# A helical minibinder against a Muribaculaceae head-tail adaptor protein

The starting design is a 94-residue helical minibinder that lays its third and fourth helices against a head-tail adaptor protein from unclassified Muribaculaceae. All structures and binding effects here are computed predictions, with nothing measured at the bench.

Target sequence: MKAGNLKPLLRVYRPVHTTDPGTGADRTVWERGRVILAERVRHTSTARVENRELFTDYRAEYRLRIQHRLTDTMRVEDTATGTLYAIVGIFPDPANGMLRISCERVND

Starting binder: SNEKEYKKIFKRMGKALSKKQLKKLLDLFKKLLDEGATDKALNRFKKKSAEVIDVKKTKKKSDLMDDFMEAVLDAINKGEAKKFLRLLEKHANN

Folding the sequences together gives this model.
């Protein structure tokens, strides 16, 4: 395992569900959390450089320390690119104290 | 306030690092705050601090660096950067 590859990279956003007092409608407010250490997962020999599709920020994977205990109700912002992601998969690696998350860009 | 957690990480650092290393980290943290703790400054801070701690030597030092960096990020997020600086300075200077 390579030491020191984690860097300040992801800002965590947690959903807070509120009720609009004027309409009674439910709404989600995103509580802005702190930046956490993470690394973007690199694709190796199985990922080819094909035209612009492989270099889009539409999908991303990150490794991070397992103590952050992210859930698929949260969002993360990649602070290097400014891209906001929804978490669509969570893959723990408790033997190494790590968590891998699969992310998709939030459109809006 | 996370003062107890800051003191715990500084105690570990004092056991694992020399006073020269602690003073270098203090200087780097002062520079980070002078730069306004931007994303670029935070990344530069982690890189340089990792070199000071010599994270390549052992997993223990790599874990120490990551724990230190998470404490820095937490202190900044909670508006406790000056308290963190004061505690770090105390440990670096005896």
């Amino acid at each position: 395992m390579k030491a020191g590859n984690l860097k300040p990279l992801l800002r965590v956003y947690r959903p807070v569900h509120t009720t609009d007092p004027g309409t009674g409608a439910d709404r989600t407010v995103w509580e802005r959390g702190r930046v956490i250490l993470a690394e973007r997962v690199r694709h190796t020999s199985t990922a080819r450089v094909e035209n612009r599709e492989l270099f889009t920020d539409y999908r991303a994977e990150y490794r991070l320390r397992i103590q952050h205990r992210l859930t698929d109700t949260m969002r993360v912002e990649d602070t290097a690119t400014g891209t906001l992601y929804a978490i669509v998969g969570i893959f723990p690696d408790p033997a190494n104290g790590m968590l891998r998350i699969s992310c998709e860009r939030v459109n809006d | 306030s996370n003062e107890k957690e800051y003191k715990k990480i500084f105690k570990r650092m004092g056991k694992a690092l020399s006073k020269k290393q602690l003073k270098k980290l203090l200087d780097l943290f002062k520079k980070l705050l002078d730069e306004g703790a931007t994303d670029k400054a935070l990344n530069r801070f982690k890189k340089k601090s990792a070199e000071v701690i010599d994270v390549k030597k052992t997993k223990k030092k790599s874990d120490l660096m990551d724990d230190f960096m998470e404490a820095v990020l937490d202190a900044i997020n909670k508006g406790e950067a000056k308290k963190f600086l004061r505690l770090l300075e105390k440990h670096a200077n005896n």

Binder helix 4 lies along the target strand running from Arg34 to Leu37, and its acidic side chains meet the target's Arg34 and Arg65. Helix 3 sits against the target's Leu6, Pro8 and Thr79. Edits always name binder positions, and each design is built on and compared with the incumbent, the best design so far.

## Around the target's Leu37

The first design combines M69I and E70A in helix 4. Met69 rests on the target's Leu37, as does Glu70, which also forms a salt bridge with Arg34 and a hydrogen bond to His68. The pair comes out far behind in the prediction, with no reliable placement on the target. Alanine cannot make those polar contacts, though either edit could be responsible.

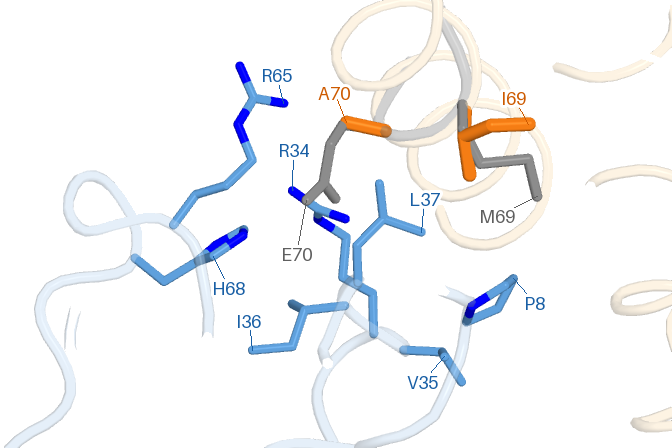
M69I and E70A overlaid on the incumbent's pose near target Arg34, Leu37 and His68, with old side chains gray, new ones orange and target residues blue. The close-ups each come from a single predicted structure, whose polar contacts are dashed; a bond that most other predictions lack is treated as absent in the text.

M65Y changes a helix 4 methionine that has no consistent contact with the target. The prediction puts it far behind, and the docking becomes uncertain. Contacts do not explain this; perhaps the rigid ring disturbs the binder's own packing.

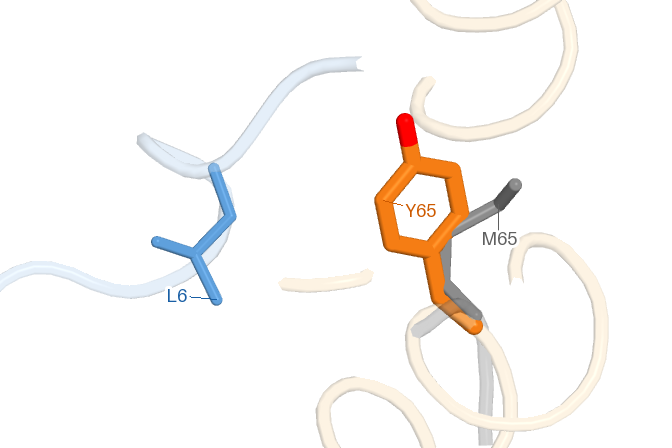
M65Y overlaid on the incumbent's pose beside target Leu6.

Next come K46I, E70M and D74S together. Lys46, in helix 3, hydrogen-bonds to the target's Leu6 backbone and leans on Pro8 and Leu37, while Asp74 only grazes Arg34, Glu70's partner. This design comes out far behind, without a dependable pose. Removing two acids near an arginine is a plausible cause, but the edits cannot be separated.

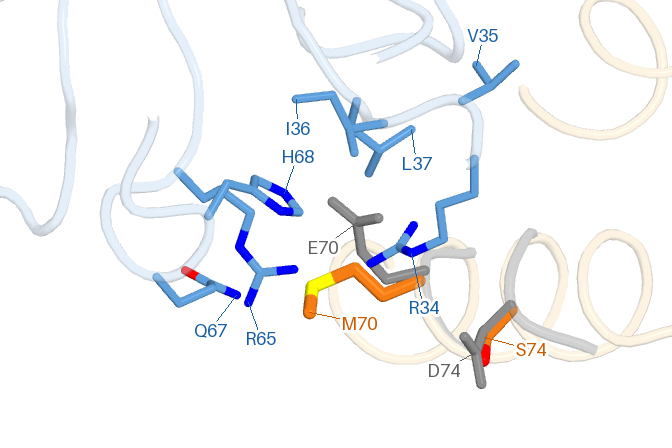
E70M and D74S overlaid on the incumbent's pose near target Arg34, Leu37 and His68.

K46R and E70D keep the charges at those two positions, and L73T accompanies them. Leu73 nestles among the target's Pro8, Val35, Ile36 and Leu37. In the prediction the trio lands far behind and finds no convincing arrangement. Aspartate may lack the reach, and threonine would cover less of that hydrophobic patch.

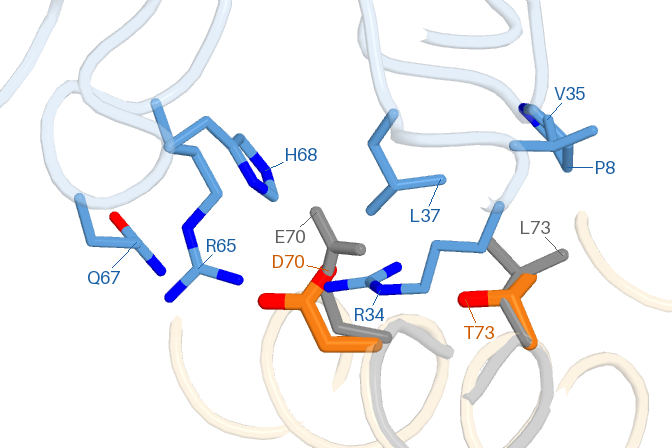
E70D and L73T overlaid on the incumbent's pose near target Pro8, Arg34, Val35 and Leu37.

M69D with E70V swaps the chemistry of the neighbors that share the target's Leu37, making position 69 acidic and position 70 nonpolar. The result is far behind the incumbent, its pose unresolved. A carboxylate probably suits the leucine poorly, and valine offers no charge to Arg34.

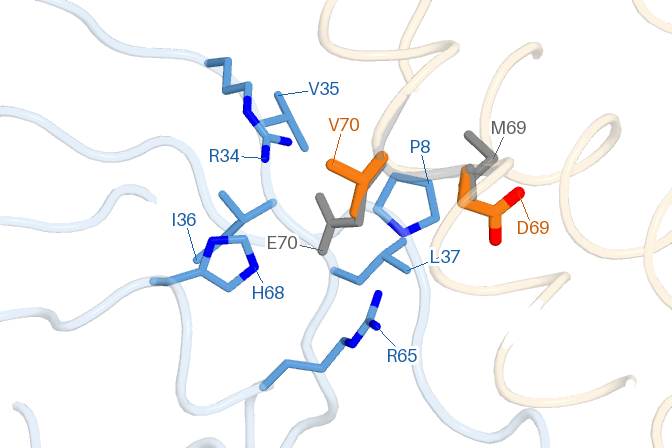
M69D and E70V overlaid on the incumbent's pose near target Arg34, Leu37 and His68.

## Beside the target's Pro8, Arg34 and Arg65

L42I alters only the branching of a helix 3 leucine that touches the target's Pro8. It comes out far behind in the prediction, with no trustworthy complex. Branching next to the backbone may fit the helix or its packing less well.

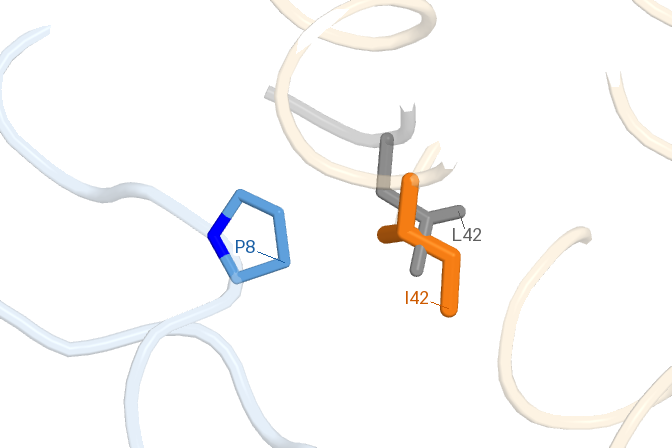
L42I beside target Pro8.

D74G removes the helix 4 side chain that brushes the target's Arg34. The design falls far behind and no longer docks with confidence. So light a contact hardly accounts for that, but glycine could loosen the helix, and the charge may matter even at a distance.

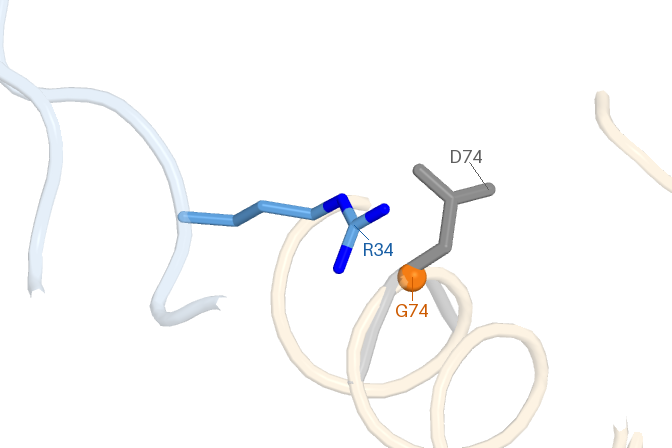
D74G overlaid on the incumbent's pose beside target Arg34.

D66T replaces a helix 4 aspartate that lies against the target's Leu37 and Arg65, with a backbone hydrogen bond to the latter. The prediction leaves it far behind, with no settled position. Threonine gives up a negative charge near an arginine and is a mediocre helix former, either of which could contribute.

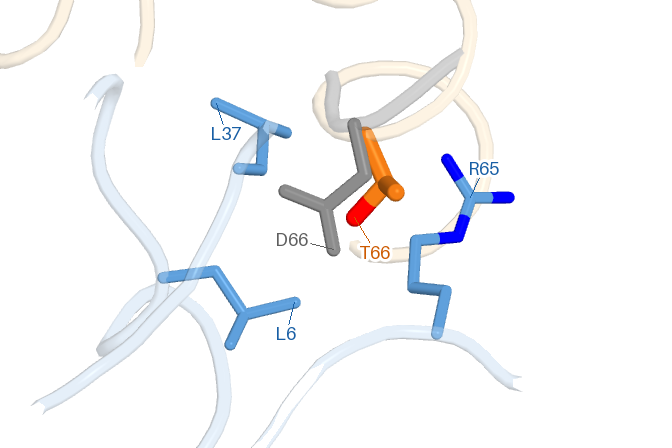
D66T overlaid on the incumbent's pose near target Leu6, Leu37 and Arg65.

## The binder's acidic side chains

D39P, D67M and E70G arrive together. Asp39 in helix 3 touches the target's Thr79, while Asp67 and Glu70 pair with Arg65 and Arg34, respectively. The combination comes out far behind and yields no credible pose. It removes three acids and puts proline and glycine into helices, so several causes are possible.

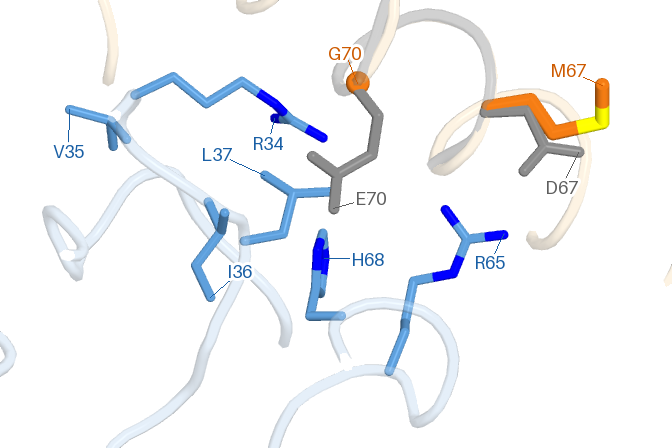
D67M and E70G overlaid on the incumbent's pose near target Arg34, Arg65 and His68.

D63N neutralizes a helix 4 aspartate at the fringe of the target's Arg65, while E70D shortens the partner of Arg34 and His68. This pair also finishes far behind in the prediction, its placement uncertain. Both designs carrying Asp70 trail, which suggests that length matters, though neither isolates it.

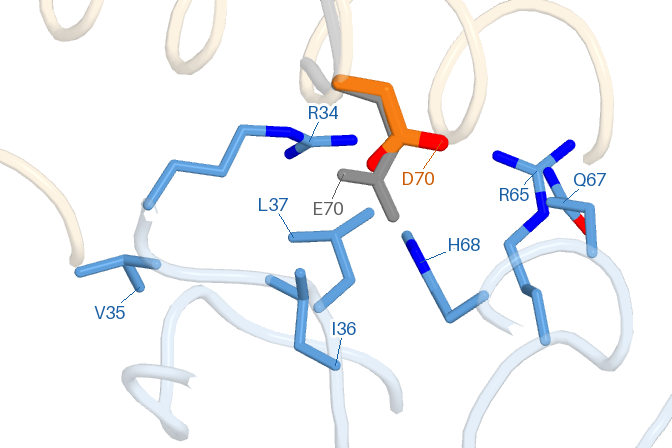
E70D overlaid on the incumbent's pose near target Arg34, Arg65 and His68.

E70A now appears alone, trimming the side chain that meets the target's Arg34, Leu37 and His68. It comes out far behind, with no reliable docking. Since alanine suits helices well, the lost charge and contacts are the likely cause. Losing Glu70 could therefore be enough to explain the earlier designs that replaced it, leaving their other edits unjudged.

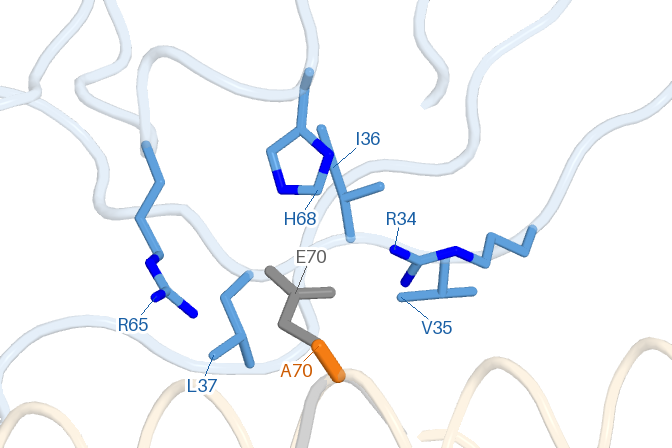
E70A overlaid on the incumbent's pose near target Arg34, Leu37 and His68.

## In and around the contact face

K48D in helix 3 and A71L in helix 4 change residues with no regular target contact. The pair comes out ahead in the prediction and becomes the incumbent. Neither new side chain holds a contact either, so the gain looks indirect. A more negative binder might suit this arginine-rich site, or leucine might steady the helices.

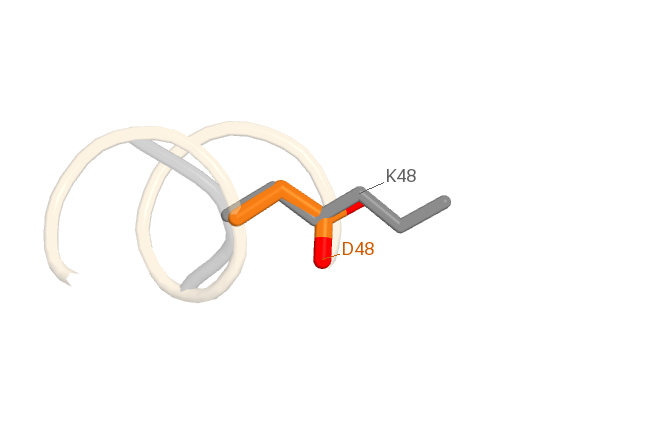
K48D, with no target residue close enough to draw.

D66F and N77H put rings into helix 4, where Asp66 meets the target's Leu37 and Arg65 backbone-bonding partner and Asn77 rests on Arg34. The design comes out behind. Phe66 spreads across the target's Ala3, Leu6, Leu37 and Arg65, His77 touches Gly33 and Arg34, and the binder's Glu70 packs closer to Arg34. However, the hydrogen bond to Arg65 goes, and helix 3 loses its Thr79 contact, its packing on Leu6 and its hydrogen bond to Pro8. The added bulk may cost more elsewhere than it gains locally.

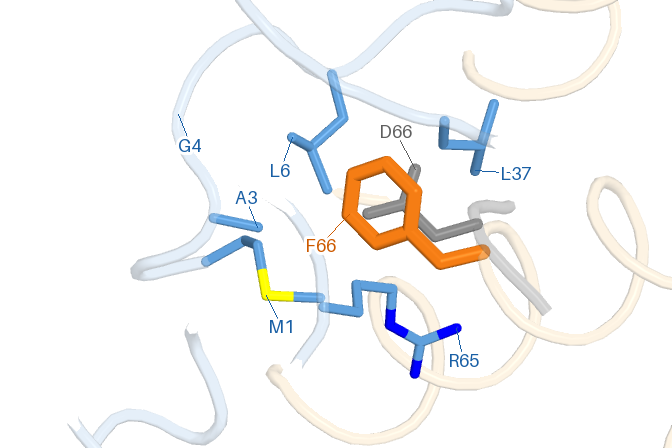
D66F near target Ala3, Leu6, Leu37 and Arg65.

D66S, E70Y and L73K change three helix 4 residues that all touch the target's Leu37, including Arg34's partner and the leucine over Val35 and Ile36. The prediction places them far behind, with no well-defined complex. Besides removing two acids, they bring lysine to a hydrophobic patch next to an arginine, probably a poor match.

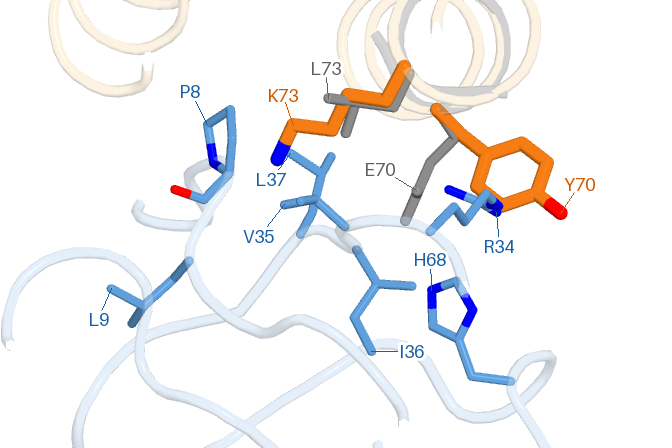
E70Y and L73K overlaid on the incumbent's pose near target Arg34, Val35, Ile36 and Leu37.

L22Q in helix 2, T38S in a loop and R44K in helix 3 all affect residues with no persistent target contact. Together they come out ahead and are carried forward with K48D and A71L. The replacements make no lasting contacts either, so the interface offers no explanation, and no single edit can take the credit.

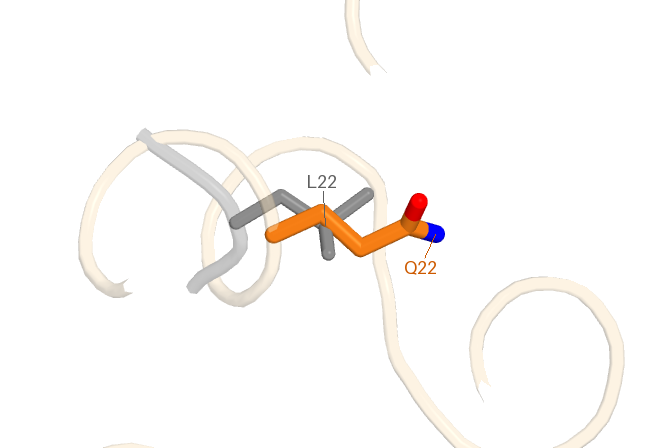
L22Q, with no target residue close enough to draw.

## Helix 3 and its target neighbors

K46A cuts back the lysine that hydrogen-bonds to the target's Leu6 backbone and lies against Leu6, Pro8 and Leu37. It comes out ahead in the prediction and joins the incumbent. Ala46 only skims Leu6 and Leu9, and the pose shifts. The binder's Leu42 and Asn43 let go of Pro8, and Asp66 loses its backbone hydrogen bond to Arg65. In exchange, Asp39 gains salt bridges with the target's Arg11 and Arg32, despite approaching the like-charged Glu77. The small side chain probably lets helix 3 resettle, a freedom that isoleucine and arginine, tried only alongside Glu70 edits, may not offer.

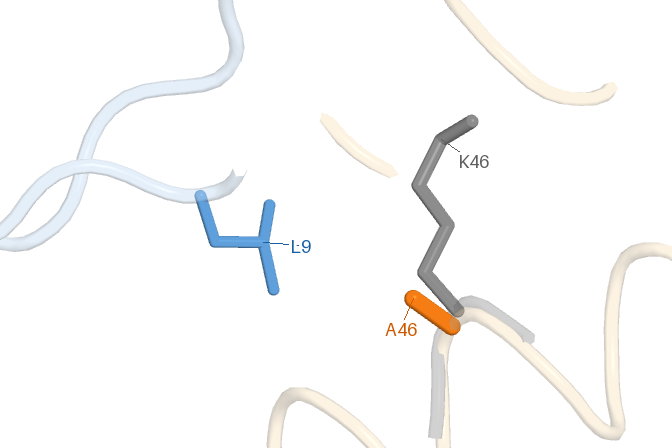
K46A beside target Leu9, with the previous binder overlaid on the new pose.

D39L and D67T replace the aspartate now paired with the target's Arg11 and Arg32 and the one paired with Arg65. This design comes out far behind, with no dependable pose. Any relief near Glu77 is probably outweighed by the missing salt bridges, though each edit's share is unknown.

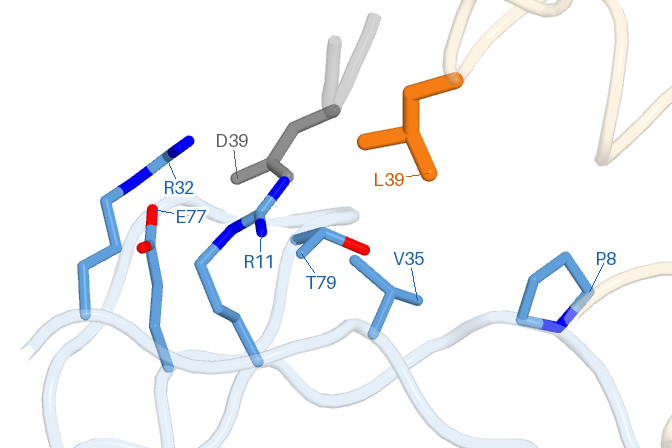
D39L near target Arg11, Arg32, Glu77 and Thr79.

## The interface as a whole

The best design carries L22Q, T38S, R44K, K46A, K48D and A71L. It comes out far ahead of the start in the prediction, with a confidently modelled interface.

Best binder: SNEKEYKKIFKRMGKALSKKQQKKLLDLFKKLLDEGASDKALNKFAKDSAEVIDVKKTKKKSDLMDDFMELVLDAINKGEAKKFLRLLEKHANN

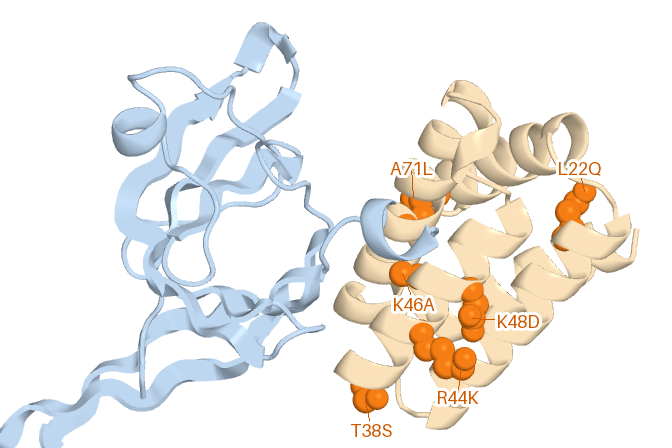
The whole complex, with the target pale blue, the binder pale orange and side chains that differ from the start as orange spheres.

The predictions favor a hydrophobic center ringed by acids. At the center, the binder's Leu42, Met69 and Leu73 together cover the target's Leu9 and its Val35 to Leu37 strand. Around them, binder Asp39 pairs with Arg11 and Arg32, Asp66 with Lys7, Asp67 with Arg65, and Asp74 with Arg34. Glu70 now pairs with Arg65 rather than Arg34 and keeps its hydrogen bond to His68. At the margins, binder Asn43 hydrogen-bonds to Thr79, Asn77 rests on Arg34, and Lys47 and Lys56 meet the target's N-terminal segment.

Single edits support keeping glutamate at binder position 70, aspartate at 66 and 74, leucine at 42 and methionine at 65, with a small alanine at 46. The case for the acids at 39 and 67 and the nonpolar residues at 69 and 73 rests on contacts and combined edits. The predictions argue against stripping acids from this basic site, putting charge into the hydrophobic center, or adding bulky rings simply to touch more of the target.